Side-chain swaps in an antibody against ribonuclease VapC1

The target is ribonuclease VapC1 from Aquifex aeolicus: MNSEKVFVDGNVIVDIFDERRVNHKYSVQAIRILLANKFDLLTSSDLITTVYYVLSKIDKKKALSDIKEVVNILEIIPFGKAEVEKAIELMEGDKNFKDLEDTLQYVLAKKEGCKLILSNDKSFYSPDIEVLTTEEFCERWNTL

The starting antibody Fv, numbered sequentially along each chain, is: VH: EVTLKESGPALVKPTQTLTLTCTFSGFSGNPYKMVFGWIRQPPGKALEWLANILLISINDYNPSLKNRLTISKDTSKNQVVLTMTNMDPVDTATYYCARLRGNVFDVWGQGTMVTVSS VL: DIQMTQSPSSLSASVGDRVTITCLASEDLNNYLAWYQQKPGKAPKLLIYAADTLQSGVPSRFSGSGSGTDYTLTISSLQPEDFATYYCQQALDFDLTFGGGTKVEIK

All structures and outcomes here are computed predictions, and none has been checked at the bench.

What happens when heavy-chain Tyr32 goes to Ile in CDR-H1 and heavy-chain Asn59 to Gln in CDR-H2? The variant is predicted to bind far more weakly, so the starting design remains the incumbent. The tyrosine rests against target Asn72, while the asparagine has no stable contact. Losing the broad aromatic ring may matter, but the variant cannot be placed reliably on the target, so the cause stays open.

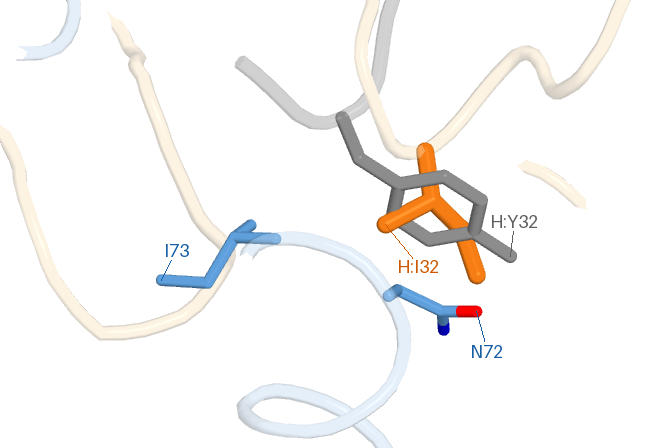
Heavy-chain Tyr32 to Ile, with the old side chain in gray, the new one in orange, and target Asn72 and Ile73 in blue. The close-ups each come from a single predicted structure, whose polar contacts are dashed; some don't hold up in repeat predictions, and the text doesn't count them.

How does the design respond to heavy-chain Leu54 to Phe in CDR-H2 with heavy-chain Gly102 to Val in CDR-H3? It is predicted to bind far more tightly and becomes the incumbent. Where the leucine meets only target Leu35, the phenylalanine also covers target Ile31 and Arg32, plausibly burying more nonpolar surface along that helix. The valine only grazes target Gln29, Ile33 and Ala36. The contacts point toward the ring, though neither swap is tested alone.

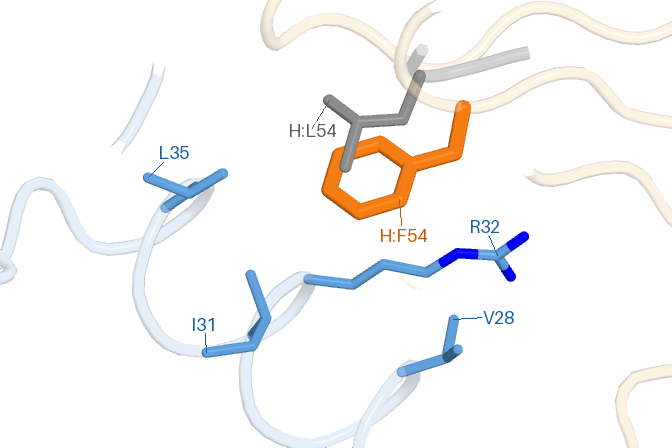
Heavy-chain Leu54 to Phe beside target Val28, Ile31, Arg32 and Leu35.

What comes of combining heavy-chain Asn59 to Lys with light-chain Leu29 to Ile, Asn30 to Ser and Phe94 to Leu? Predicted binding is far weaker, and the incumbent stays. In CDR-L3, the leucine gives up target Lys25 and Val28, keeping Gln29 and adding Arg32. In CDR-L1, the serine loosens the contact with target Asn142, and position 29 remains unengaged. The lysine's backbone bonds to target Arg32, but heavy-chain Tyr32 loses target Glu69 and Ile73. These scattered losses may add up.

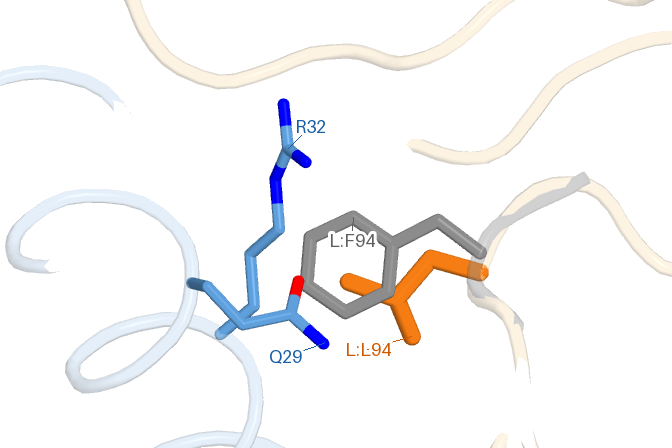
Light-chain Phe94 to Leu near target Gln29 and Arg32, with the old binder overlaid on the new pose.

What about heavy-chain Asp60 to Tyr in CDR-H2 and light-chain Tyr32 to Arg in CDR-L1? This pair is predicted to bind more tightly, and both swaps carry forward. Heavy-chain position 60 trades a salt bridge with target Arg32 for a hydrogen bond to target His24. The light-chain arginine, like the tyrosine before it, bonds to target Asn142 and the backbone of Trp141, and it also reaches the backbone of target Cys138. A long hydrogen-bond donor may suit the carbonyls at this helix end, although the credit cannot be divided.

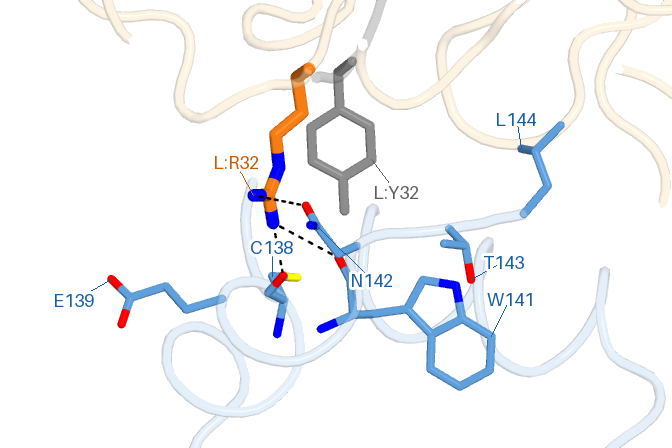
Light-chain Tyr32 to Arg among target Cys138, Trp141, Asn142 and their neighbors.

Where do heavy-chain Asn59 to Lys, Tyr60 to Asp and Arg101 to Tyr, plus light-chain Leu92 to Tyr, leave the design? It is predicted to bind more weakly, so none is kept. The aspartate regains its salt bridge, while the lysine and the light-chain tyrosine make only glancing contact. In CDR-H3, position 101 leaves target Ala36, Asn37 and Leu144 for Met1 and Lys38. The antibody shifts on the target and heavy-chain Tyr32 loses target Glu69 and Ile73, so the cost may lie in the overall fit.

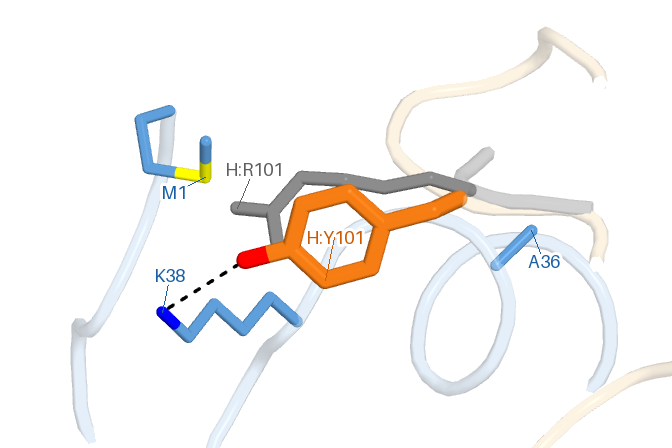
Heavy-chain Arg101 to Tyr near target Met1, Ala36 and Lys38, with the old binder overlaid on the new pose.

What if the heavy chain takes Val35 to Ile, Tyr60 to Asp, Arg101 to Tyr and Val102 to Gly? Predicted binding is about the same, and the incumbent holds. The antibody shifts again, with the same losses at heavy-chain Tyr32. This time the isoleucine lies against target Leu35 and Ala36, the new tyrosine meets target Lys38, and the aspartate pairs with target Arg32. The glycine gives up the valine's packing but bonds backbone to backbone with target Ala36. Gains and losses appear to cancel.

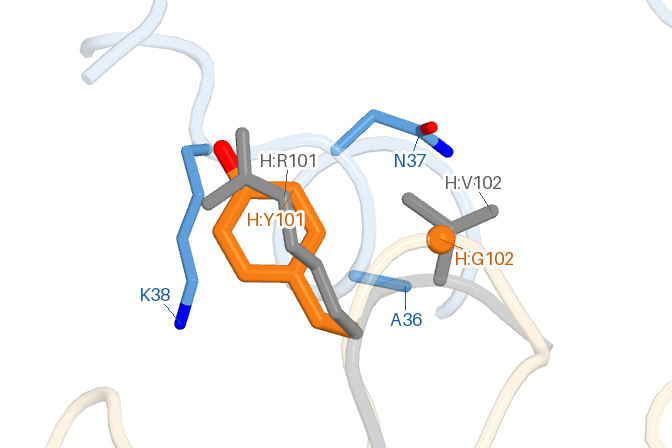
Heavy-chain Arg101 to Tyr and Val102 to Gly by target Ala36, Asn37 and Lys38, with the old binder overlaid on the new pose.

How do heavy-chain Val35 to Ile and Arg101 to Tyr fare by themselves? They leave predicted binding essentially unchanged and are set aside. In CDR-H1, the isoleucine leans on target Arg32 just as valine does. The tyrosine loses the arginine's contact with target Leu144 and its bond to the Ala36 backbone, but still touches Ala36 and bonds to Asn37. A positive charge therefore seems dispensable here.

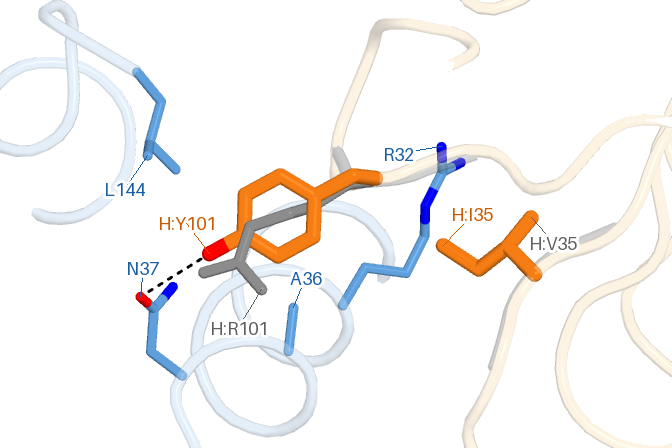
Heavy-chain Arg101 to Tyr and Val35 to Ile with target Arg32, Ala36, Asn37 and Leu144.

And if heavy-chain Val35 to Ile is paired with heavy-chain Phe105 to Leu? The variant is predicted to bind about as tightly as the incumbent, which stays. The isoleucine again sits against target Arg32, and neither residue at position 105 in CDR-H3 steadily engages the target. The extra carbon at position 35 appears to add little.

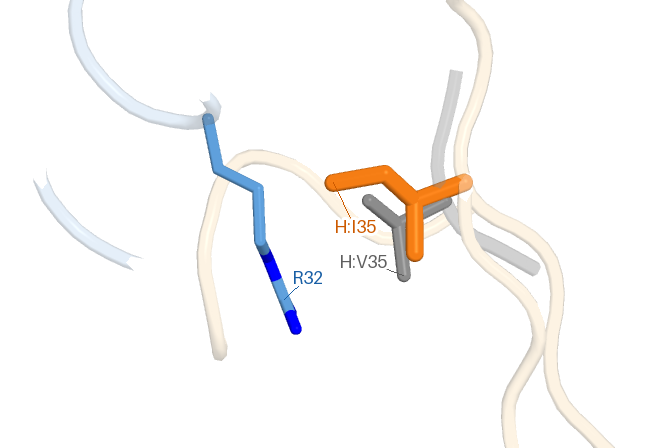
Heavy-chain Val35 to Ile next to target Arg32.

What follows from heavy-chain Leu55 to Tyr in CDR-H2 and light-chain Tyr49 to His in the framework? Much weaker binding is predicted, and both are dropped. In the incumbent, the leucine nestles against target Glu69 and Ile73, and the tyrosine against target Thr143 and Leu144. A bulky, polar-tipped ring may not fit the leucine's space, but no dependable arrangement of the complex emerges, and either swap could be responsible.

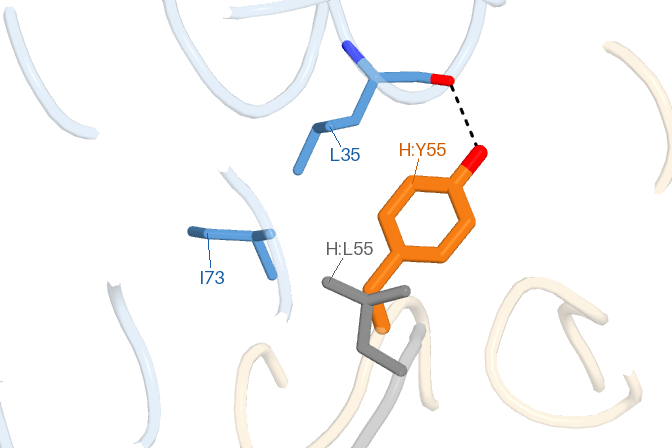
Heavy-chain Leu55 to Tyr near target Leu35 and Ile73, with the old binder overlaid on the new pose.

What is the effect of heavy-chain Arg101 to Gly with light-chain Phe94 to Leu? Predicted binding hardly moves, and the incumbent remains. The glycine loses the bonds to target Ala36 and Asn37, but neighboring heavy-chain Val102 gains a backbone bond with target Leu144, which may compensate. The leucine keeps target Lys25 and Gln29 while losing Val28, suggesting that this site can do without a ring.

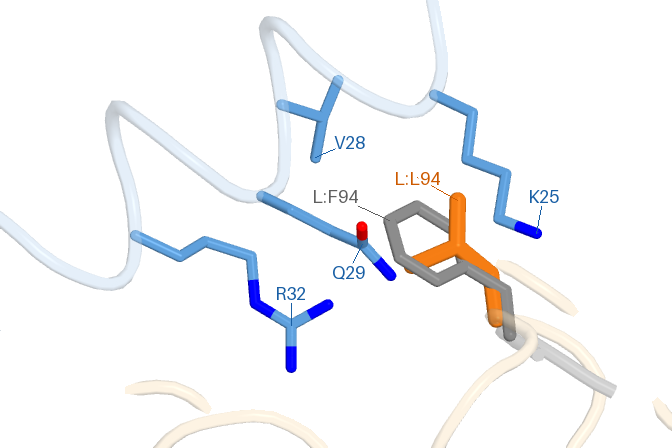
Light-chain Phe94 to Leu beside target Lys25, Val28, Gln29 and Arg32.

How does a round of heavy-chain Ile56 to Tyr and Asn103 to Thr turn out? It is a tie in predicted binding, and neither swap is adopted. In CDR-H2, the tyrosine keeps the isoleucine's packing and backbone bond with target Glu69 and finds no new partner. In CDR-H3, the threonine loses a hydrogen bond to target Arg32, perhaps offset by a new salt bridge between light-chain Arg32 and target Glu139.

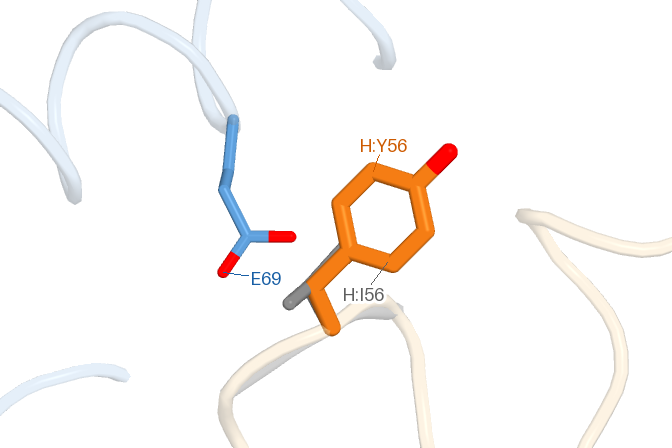
Heavy-chain Ile56 to Tyr next to target Glu69.

What happens with heavy-chain Tyr32 to Val and light-chain Tyr49 to Ser? The prediction is probably weaker binding, so the incumbent stays. The valine keeps target Asn72 but loses Glu69 and Ile73, and the serine only brushes target Thr143 and Leu144. Heavy-chain Ser57 also loses its hydrogen bonds to target Glu69. Both replacements may be too short to cover what the rings cover.

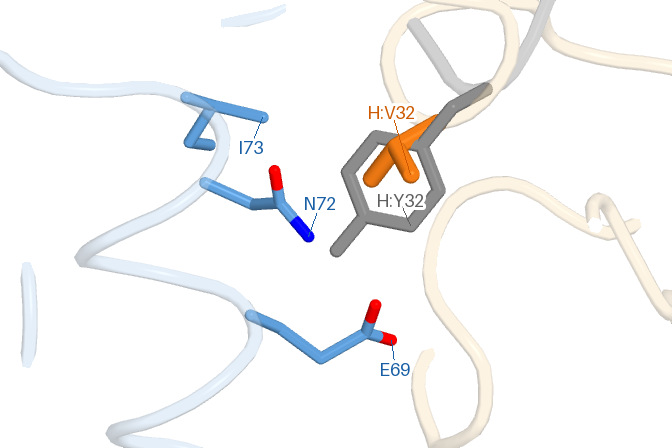
Heavy-chain Tyr32 to Val by target Glu69, Asn72 and Ile73.

What do heavy-chain Ile56 to Pro and Arg101 to Tyr do alongside light-chain Leu92 to Tyr and Phe94 to Leu? The design is predicted to bind slightly more tightly and becomes the incumbent. The proline still touches target Glu69 but, lacking an amide hydrogen, cannot donate a backbone bond. Nearby, heavy-chain Leu55 gains target Phe17 and heavy-chain Ser57 bonds to target Asp66, so a stiffer loop may help. Heavy-chain Tyr101 holds target Ala36 and Asn37. Light-chain position 92, previously unengaged, bonds through its backbone to target Gln29, and light-chain Leu94 rests on target Lys25 and Gln29. The small gain belongs to the set.

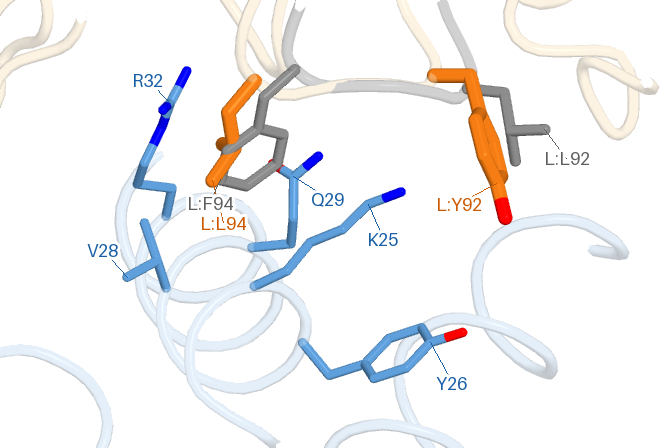
Light-chain Phe94 to Leu and Leu92 to Tyr with target Lys25, Tyr26, Val28, Gln29 and Arg32.

How does CDR-H1 take heavy-chain Tyr32 to Lys and Lys33 to Met? This variant is predicted to bind more weakly and is discarded. The methionine preserves the packing against target Leu35 and Ile73. The new lysine bonds to target Asn72 but, despite its charge, does not pair with target Glu69, which the tyrosine touches. Heavy-chain Leu55 and Ser57 also lose contacts with that glutamate, a likely source of the decline.

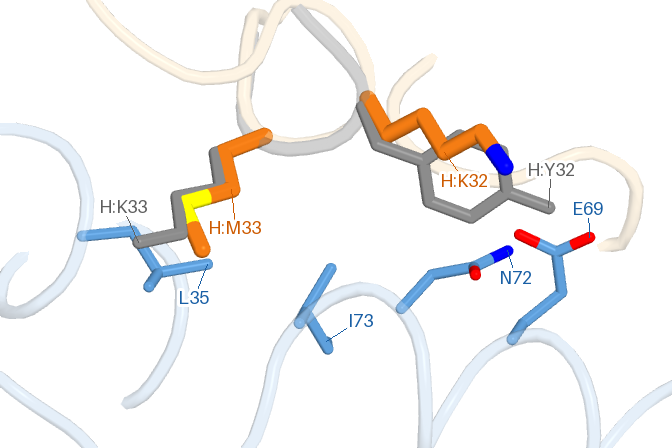
Heavy-chain Lys33 to Met and Tyr32 to Lys near target Leu35, Glu69, Asn72 and Ile73.

What about heavy-chain Pro56 to Gly and Ile58 to Val, both in CDR-H2? Weaker binding is predicted, leaving the incumbent in place. The valine still meets target Ile16, Phe17 and Val28, and the glycine exchanges packing for a backbone bond to target Glu69. However, heavy-chain Tyr32 slips off that glutamate and heavy-chain Ser57 loses its backbone bond to it. A floppier loop and a smaller hydrophobic side chain could each contribute.

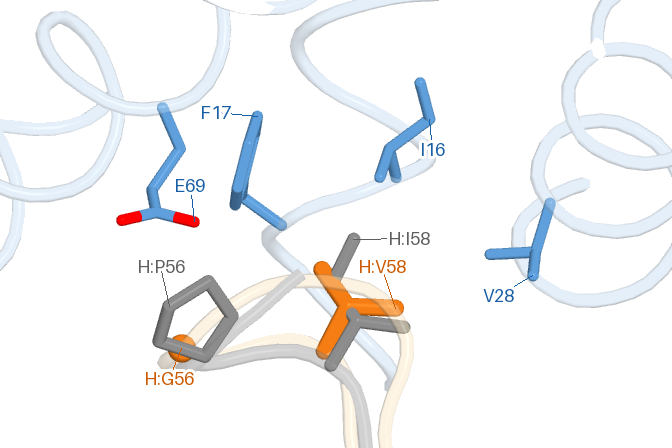
Heavy-chain Ile58 to Val and Pro56 to Gly with target Ile16, Phe17, Val28 and Glu69.

What results from heavy-chain Tyr32 to Asn, Val35 to Ile, Pro56 to Ile and Ile58 to Val? The combination is predicted to bind more weakly and is not kept. The asparagine retains target Asn72 but loses Glu69, and the valine at 58 no longer reaches target Ile16. Position 35 keeps target Arg32, and position 56 regains its backbone bond to target Glu69. Since both isoleucines are tolerated in earlier rounds, the shortened side chains are the likelier causes.

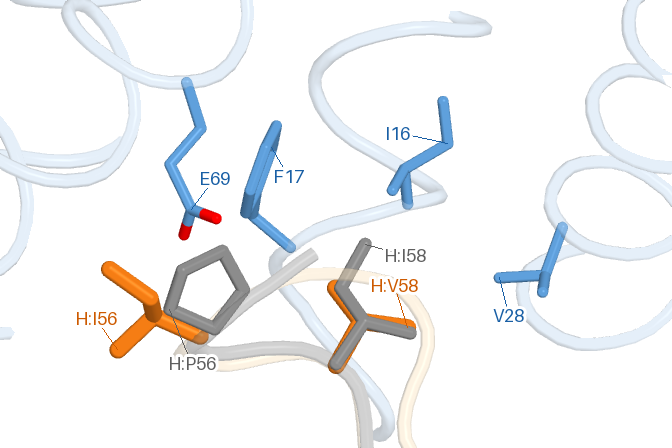
Heavy-chain Ile58 to Val and Pro56 to Ile with target Ile16, Phe17, Val28 and Glu69.

The best design overall, predicted to bind far more tightly than the start, is: VH: EVTLKESGPALVKPTQTLTLTCTFSGFSGNPYKMVFGWIRQPPGKALEWLANIFLPSINYYNPSLKNRLTISKDTSKNQVVLTMTNMDPVDTATYYCARLYVNVFDVWGQGTMVTVSS VL: DIQMTQSPSSLSASVGDRVTITCLASEDLNNRLAWYQQKPGKAPKLLIYAADTLQSGVPSRFSGSGSGTDYTLTISSLQPEDFATYYCQQAYDLDLTFGGGTKVEIK

It carries heavy-chain Leu54 to Phe, Ile56 to Pro, Asp60 to Tyr, Arg101 to Tyr and Gly102 to Val, with light-chain Tyr32 to Arg, Leu92 to Tyr and Phe94 to Leu.

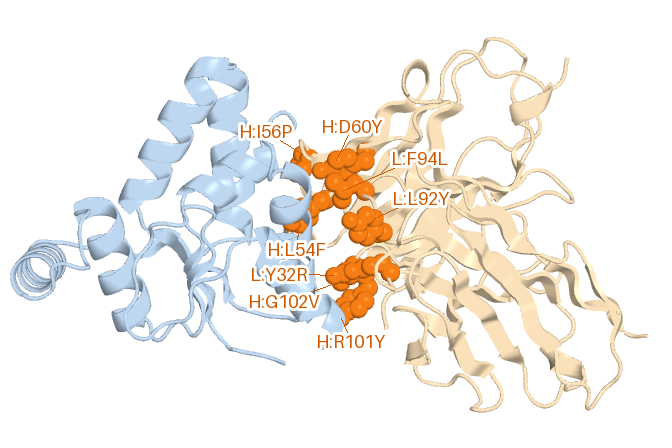
The final complex, with the target in pale blue, the binder in pale orange and side chains that differ from the start as orange spheres.

Against VapC1, the predictions favor a largely hydrophobic CDR-H2: an aromatic ring at heavy-chain 54 over target Ile31, Arg32 and Leu35, leucine at 55 against target Phe17 and Ile73, and isoleucine at 58 on target Ile16, Phe17 and Val28. They also favor surrounding target Glu69 with the ring of heavy-chain Tyr32 and hydrogen bonds from heavy-chain Ser57. Around this core, they prefer long hydrogen-bonding side chains, with heavy-chain Tyr60 reaching target His24 and light-chain Arg32 reaching target Cys138 and Asn142.

Heavy-chain positions 35 and 101 and light-chain 94 appear more forgiving, and heavy-chain 56 accepts isoleucine, tyrosine or proline. The predictions argue against replacing heavy-chain Tyr32 or Asn59, enlarging heavy-chain Leu55, shortening heavy-chain Ile58 or replacing light-chain Tyr49, though each of these swaps is seen only in company with others.